Student: The surface this binder covers is a patch of helices and adjoining loops on a non-heme iron-binding ferritin from Lactococcus.

The target sequence is: MSNEHTQEVLNQTVADLSKASALVHQIHWYLRGPGFLYLHPKMDELKDQLDEHLDEFAERLITIGGSPVSTLAEFDKNSKIEMTPAVWGKSNSERVKELIVAYKYLTQLFKDGIKIAGDDGDDVTVDLYTTALGDIEKTLWMIEAEVG

The starting design, a 93-residue minibinder, is: SSEEEIFEEYKRKLREMHRESVEDLKELFKDFGVDISDEELENLPMPFLRAFFKKKGVDISDEELEKFLKRLRKLEKKYVKKHKELYEEALSQ

This is the structural model for those sequences.
Amino acid sequence: MSNEHTQEVLNQTVADLSKASALVHQIHWYLRGPGFLYLHPKMDELKDQLDEHLDEFAERLITIGGSPVSTLAEFDKNSKIEMTPAVWGKSNSERVKELIVAYKYLTQLFKDGIKIAGDDGDDVTVDLYTTALGDIEKTLWMIEAEVG
Amino acid sequence: SSEEEIFEEYKRKLREMHRESVEDLKELFKDFGVDISDEELENLPMPFLRAFFKKKGVDISDEELEKFLKRLRKLEKKYVKKHKELYEEALSQ
Repeated sequence: MSNEHTQEVLNQTVADLSKASALVHQIHWYLRGPGFLYLHPKMDELKDQLDEHLDEFAERLITIGGSPVSTLAEFDKNSKIEMTPAVWGKSNSERVKELIVAYKYLTQLFKDGIKIAGDDGDDVTVDLYTTALGDIEKTLWMIEAEVG
Repeated sequence: SSEEEIFEEYKRKLREMHRESVEDLKELFKDFGVDISDEELENLPMPFLRAFFKKKGVDISDEELEKFLKRLRKLEKKYVKKHKELYEEALSQ
């Protein structure tokens, strides 16, 4: 009962990472042009990283007594990450900008997760968010260099 | 700040790497009979390569397309490695 806020942010995280993983996969399929040779396999790496974190957060939620959302409809309904059907003709920079928006949101979500879990005295969940935040910030630094 | 200088140098080298990759892609297409333009490269959907080759006057066989795709994947590995080196150099600052 005293961990309900931690369970809520973990479940939000499950939905958001599920959708971020789908966004990265969509970008992987539609990439073209300059930078393709690096960015195309990079998207596979990023999807794997997001999926690993997703599994860790979902299992943590279960461990502390929660029940993760688990259907595509729940992921889409609960996530704050926006996706639209891909179209051809976008530059790699335009596609990476969509990813940057999602990753900036994830940065704030994970900072909120650290504060909420810390307030609940859940040091293990704080550690999970701190580790994931580091990975997201590193990726954000790299992909921000692709635009601008 | 030195963080901003490091990021700007990383960004500059990343752009240079992408320019090199465009040259490699153009050479790959040329080896298979196509002088691909910058505009064509920007808009080329990879699943439709056979149709693109045919449009350019090259009736690429299954065997030739397989060779093309193998070389493309080798180029991807090359640029993943180049980026790793570039990023590690940036971290060493």

How do they meet?

Tutor: Every structure and binding change here is a computational prediction, not a measurement. Binder helices 1 and 4 cover two target stretches, one around L37 and Y38, the other around W141 and A145. Binder helix 2 and the following loop reach toward the target's R32, P34 and W88.

Student: In the model, does F7E+H83R+Y87L tighten or loosen the complex?

Tutor: It loosens the modelled complex greatly. Originally, binder F7 and Y87 lie against target W141, and binder H83 hydrogen-bonds to target Y38. The variant has no reliable placement. Stripping rings from a largely hydrophobic patch may be responsible, but no substitution can be singled out.

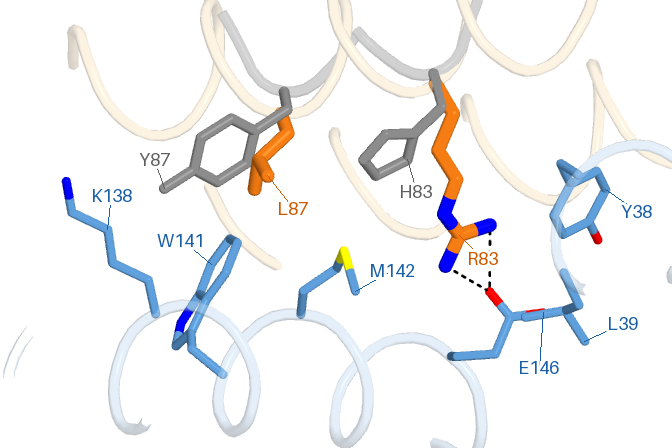
H83R and Y87L near target Y38, W141 and M142, with old side chains gray, new ones orange and target residues blue. Here and below, any dashes link polar atoms that lie close in one sampled model; the discussion ignores those that don't recur across predictions.

Student: Say we engineer in M17E+V22I+E76V. Gain, loss, or no real change?

Tutor: A predicted loss. Binder M17 rests on target Y38, whereas glutamate finds no stable partner. I22 still meets target P34. V76 keeps target L37 and P41 but cannot make glutamate's hydrogen bond to H40. Either missing contact could matter.

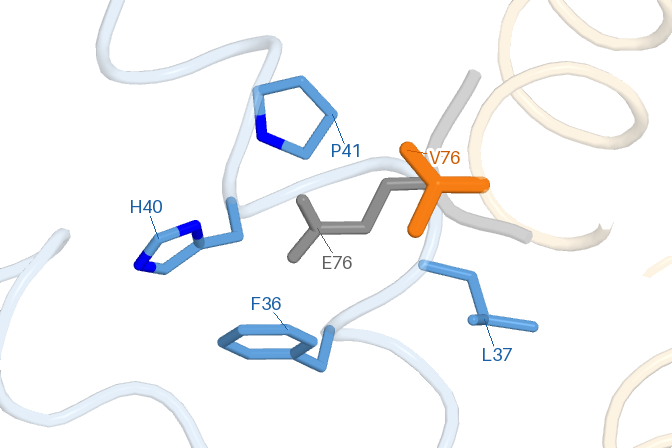
E76V beside target L37, H40 and P41.

Student: Summarise the binding consequence of Y10F+M17E+Y87K.

Tutor: Sharply reduced predicted binding, with no trustworthy pose. Binder Y10 and Y87 normally contact target W141, and M17 contacts target Y38. Phenylalanine keeps a ring, so the new charges are plausible culprits, though neither is isolated.

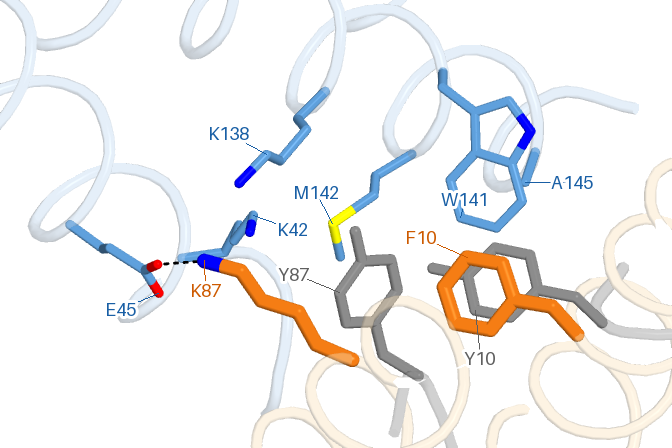
Y10F and Y87K near target K138, W141 and A145.

Student: Can I order E76M without worrying about losing binding?

Tutor: Yes, binding is predicted to improve. Methionine gives up the hydrogen bond to target H40 but lies against that residue, keeps L37 and P41, and adds F36. A long, flexible, nonpolar chain seems to suit these greasy neighbours better than a carboxylate. This becomes the baseline.

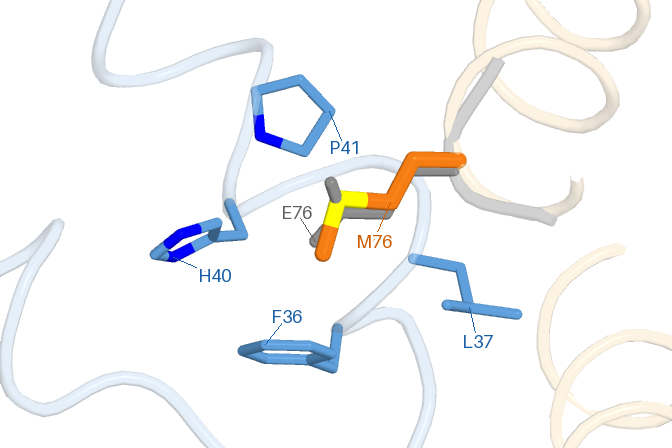
E76M among target F36, L37, H40 and P41.

Student: Does adding E42F tighten or loosen the complex?

Tutor: It loosens it, in the model. Binder E42 only grazes target R32, G33 and P34. Phenylalanine settles on P34, but binder K11 loses its hydrogen bond to the target's V147 backbone, and binder H18 packs less against target E146. The local gain may not repay those shifts.

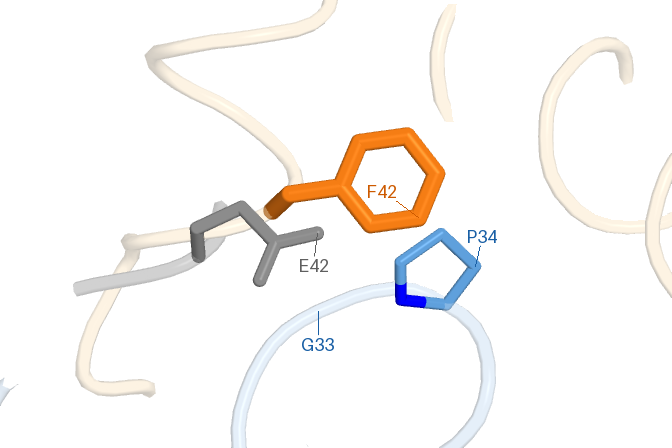
E42F beside target G33 and P34.

Student: Suppose we introduce Y10L+L41K+P45V. Gain, loss, or neither?

Tutor: A large computed loss. In the baseline, binder Y10 covers target W141 and A145, L41 shares a backbone hydrogen bond with target G33, and P45 skims target R32 and W88. The variant cannot be placed confidently, so the cause stays unresolved.

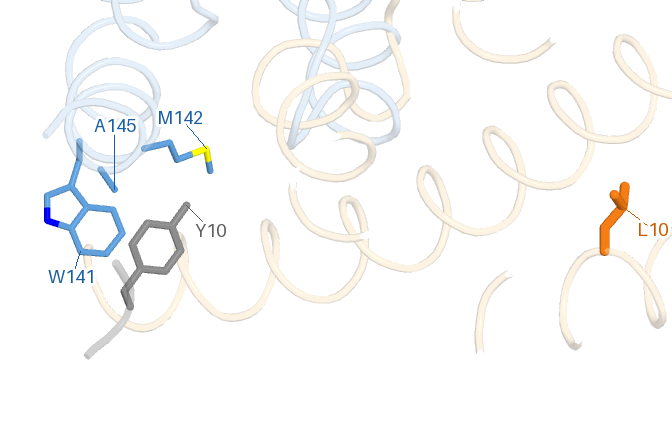
Y10L, with the variant overlaid on the baseline pose, near target W141, M142 and A145.

Student: What is the consequence of V80S?

Tutor: Reduced binding, by prediction. Valine sits against target P41, while the smaller, polar serine only brushes L37, Y38 and P41. Binder K11 and H18 also lose contacts, so in this baseline the cost may extend beyond the substituted site.

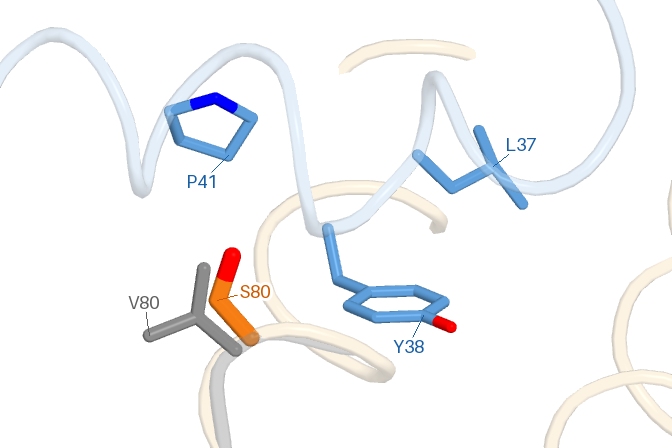
V80S near target L37, Y38 and P41.

Student: Can I order S21A+M46F+P47K without risking binding?

Tutor: Yes, the model expects improvement. In the binder's loop, M46 contacts target R32 and F36, while F46 contacts G33 and F36. A21 has less hold on target L37 than serine does, and K47 loses proline's faint touch on target R32. Aromatic packing against F36 could explain the gain, but the substitutions arrive together, and all join the baseline.

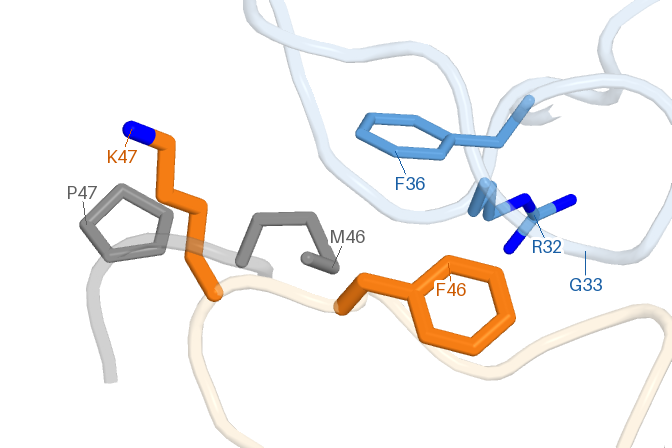
M46F and P47K near target R32, G33 and F36.

Student: Does F7L tighten or loosen the modelled complex?

Tutor: It loosens the modelled complex. On binder helix 1, F7 spans target W141, E144 and A145, while leucine reaches only W141. Hydrogen bonds from binder R15 to the target's G148 backbone and from binder H18 to target Y38 also disappear.

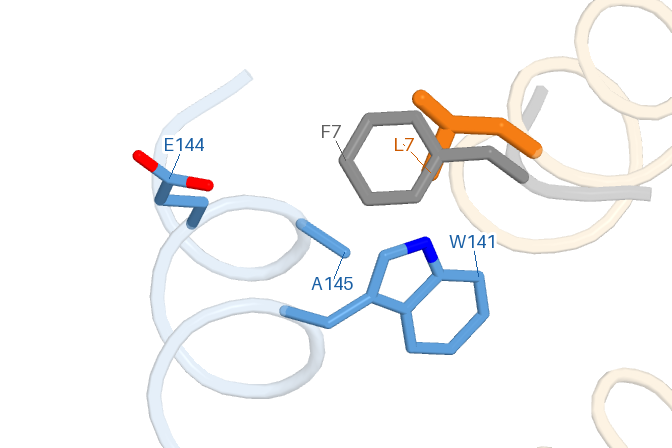
F7L beside target W141, E144 and A145.

Student: Say we use F7I. Gain, loss, or no real change?

Tutor: A predicted loss. Isoleucine likewise keeps only target W141, and the same hydrogen bonds go. Both aliphatic replacements fall short, suggesting that this position needs the ring's breadth as well as its hydrophobicity.

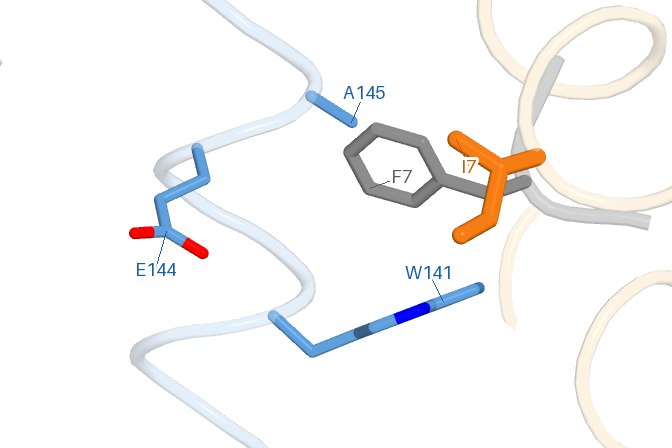
F7I beside target W141, E144 and A145.

Student: Sum up L25Q+F46N+Y79F.

Tutor: Greatly reduced predicted binding, without a dependable pose. Binder L25 normally meets target P34 and L37, F46 meets target G33 and F36, and Y79 meets target L37 and Y38. Polar amides probably suit this nonpolar stretch poorly, though losing the tyrosine hydroxyl could contribute.

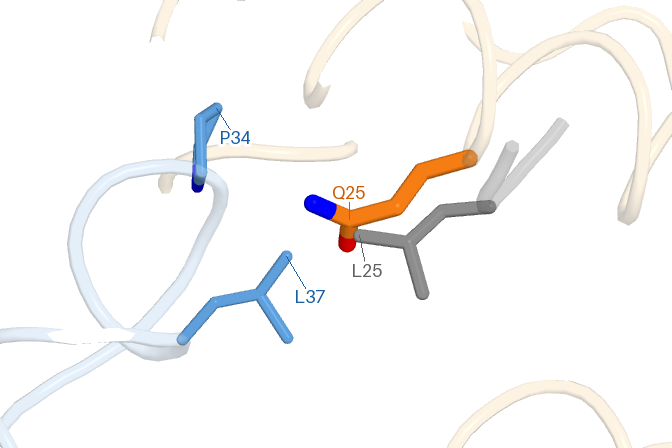
L25Q near target P34 and L37.

Student: Can I order L44M without losing binding?

Tutor: Yes, predicted binding holds steady. This binder loop residue hydrogen-bonds to target G33 backbone to backbone, which methionine does too. That may explain the tolerance, despite some lost loop contacts with target W88. The baseline keeps leucine.

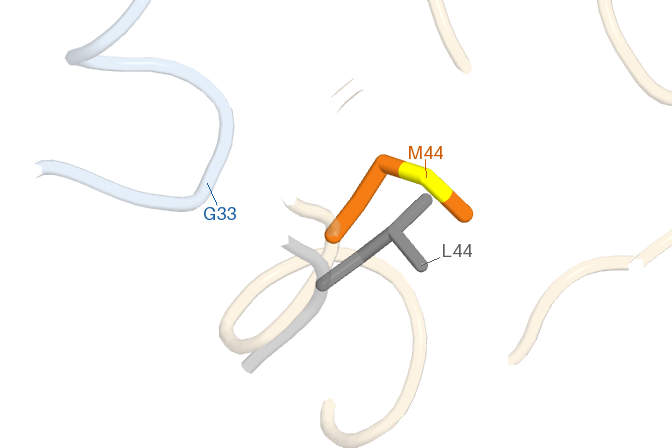
L44M beside target G33.

Student: Does L41F tighten or loosen the complex?

Tutor: It loosens the computed complex markedly. Both side chains reach target P34 from binder helix 2, but with phenylalanine, binder H18 and N43 lose their hydrogen bonds to target Y38 and R32, respectively. The bulkier ring may shift the binder, although the contacts don't fully explain so large a drop.

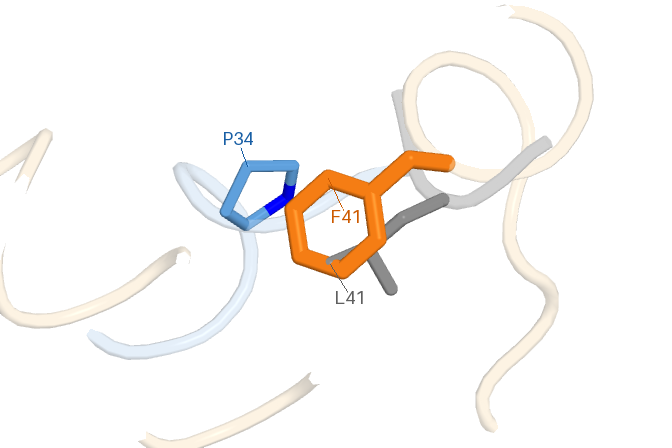
L41F beside target P34.

Student: Say we build F7I+L14M+F48K. Gain, loss, or neither?

Tutor: A large predicted loss. I7 again gives up target E144 and A145. Binder position 14 trades target A145 for Y38 and E146, and K48 scarcely reaches target W88, where F48 packs. F7I is unfavorable alone, and losing another ring may compound that.

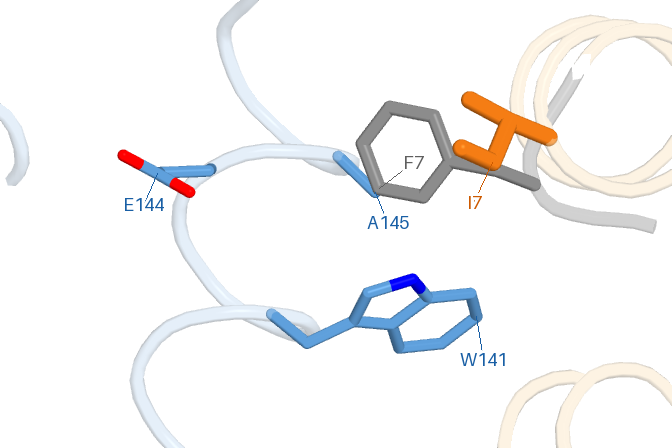
F7I within this combined design, near target W141, E144 and A145.

Student: Summarise the effect of V80S on the present baseline.

Tutor: Enhanced predicted binding, so it is carried forward. Serine now keeps valine's contact with target P41, while binder N43 and P45 gain packing on target R32, and binder H83 on target K42. The same substitution is unfavorable before S21A+M46F+P47K, so its value appears to depend on how the rest of the binder sits.

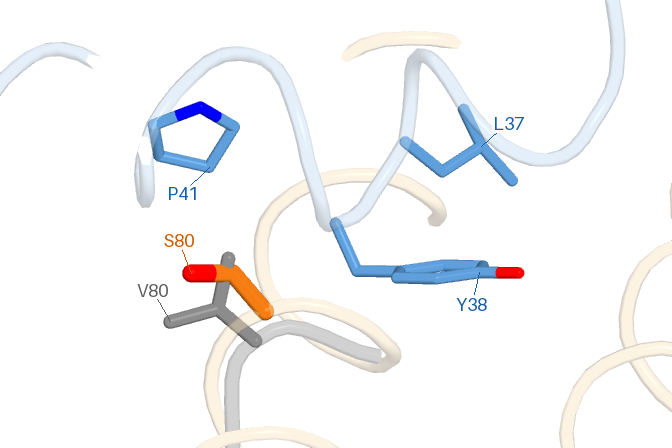
V80S in the updated background, near target L37, Y38 and P41.

Student: Can I order Y87A without worrying about binding?

Tutor: Yes, binding is expected to stay level. On binder helix 4, tyrosine touches target W141 and M142, and alanine only M142. Binder I6 and L91 pick up contact with W141, perhaps compensating. The baseline retains Y87.

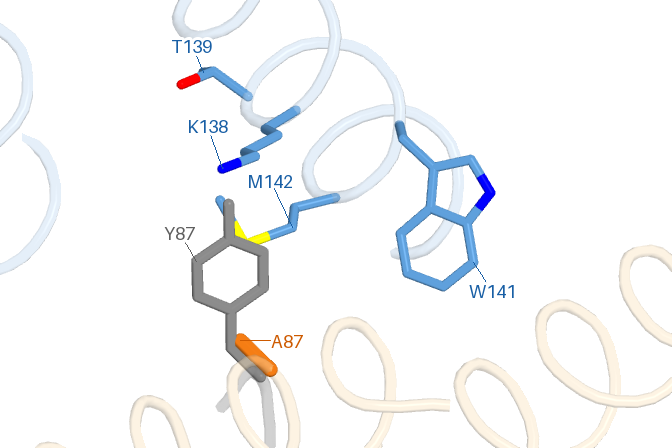
Y87A near target W141 and M142.

Student: Does N43E tighten or loosen the complex?

Tutor: Neither; predicted binding is essentially unchanged. Glutamate stays against target R32 but loses asparagine's hydrogen bond to it. Placing opposite charges close together brings no evident benefit here, and N43 stays.

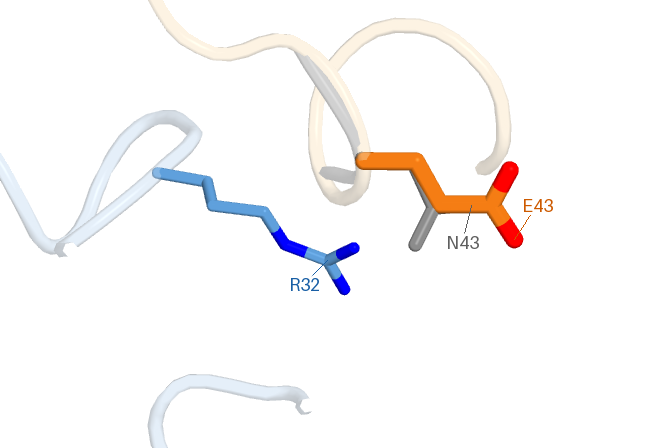
N43E beside target R32.

Student: Say we engineer in E42L. Gain, loss, or no real change?

Tutor: A computed loss. Leucine, like glutamate, only grazes target R32, G33 and P34, while the hydrogen bonds from binder H18 and N43 vanish. Together with E42F, this suggests that hydrophobic bulk here unsettles contacts elsewhere.

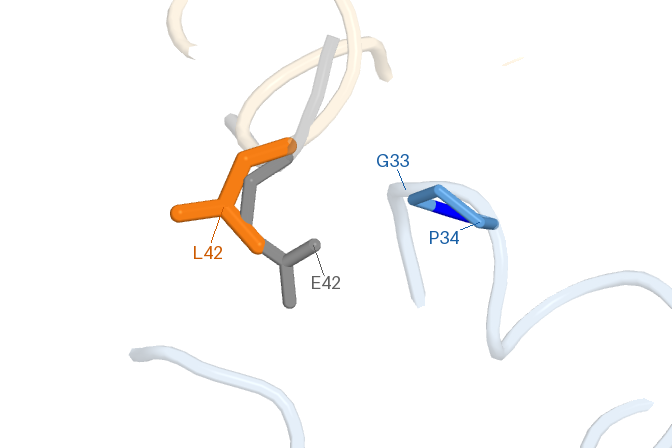
E42L near target G33 and P34.

Student: Which design comes out best overall?

Tutor: The one carrying S21A+M46F+P47K+E76M+V80S. It is predicted to bind far better than the start, with a confidently modelled interface.

Its sequence is: SSEEEIFEEYKRKLREMHREAVEDLKELFKDFGVDISDEELENLPFKFLRAFFKKKGVDISDEELEKFLKRLRKLMKKYSKKHKELYEEALSQ

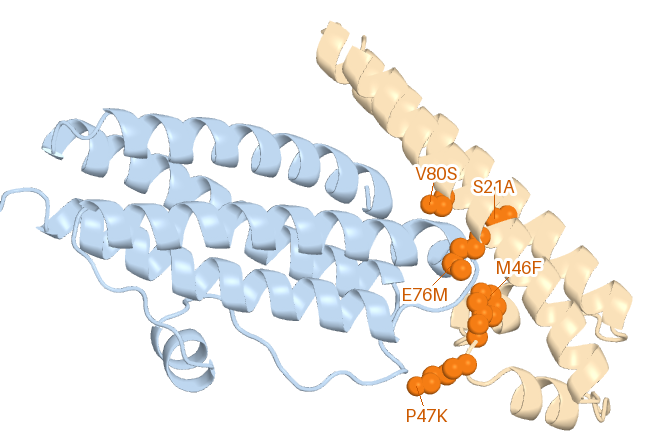
The whole final complex, with the target pale blue, the binder pale orange and side chains that differ from the start as orange spheres.

Student: What does this target want from a binder?

Tutor: The predictions favor nonpolar cover over both target stretches. Around target W141 and A145, that means a broad ring at binder position 7, accompanied by Y10, while the ring at 87 is dispensable on its own. Along target P34 to P41, they favor methionine at binder position 76, alongside M17, L25, F46 and Y79. Binder F48 covers target W88.

Polar contacts complete the modelled interface: binder R15 bonds to the target's terminal backbone, H18 to target Y38, and the L44 backbone to target G33. Binder positions 43 and 44 tolerate the replacements tried, and serine at 80 helps only in the background containing S21A+M46F+P47K.

The predictions argue against leucine or isoleucine at binder position 7, phenylalanine at 41 and large hydrophobic side chains at 42. They also disfavor charged or polar replacements for the residues covering target L37, Y38 and W141, although that evidence comes from combined substitutions.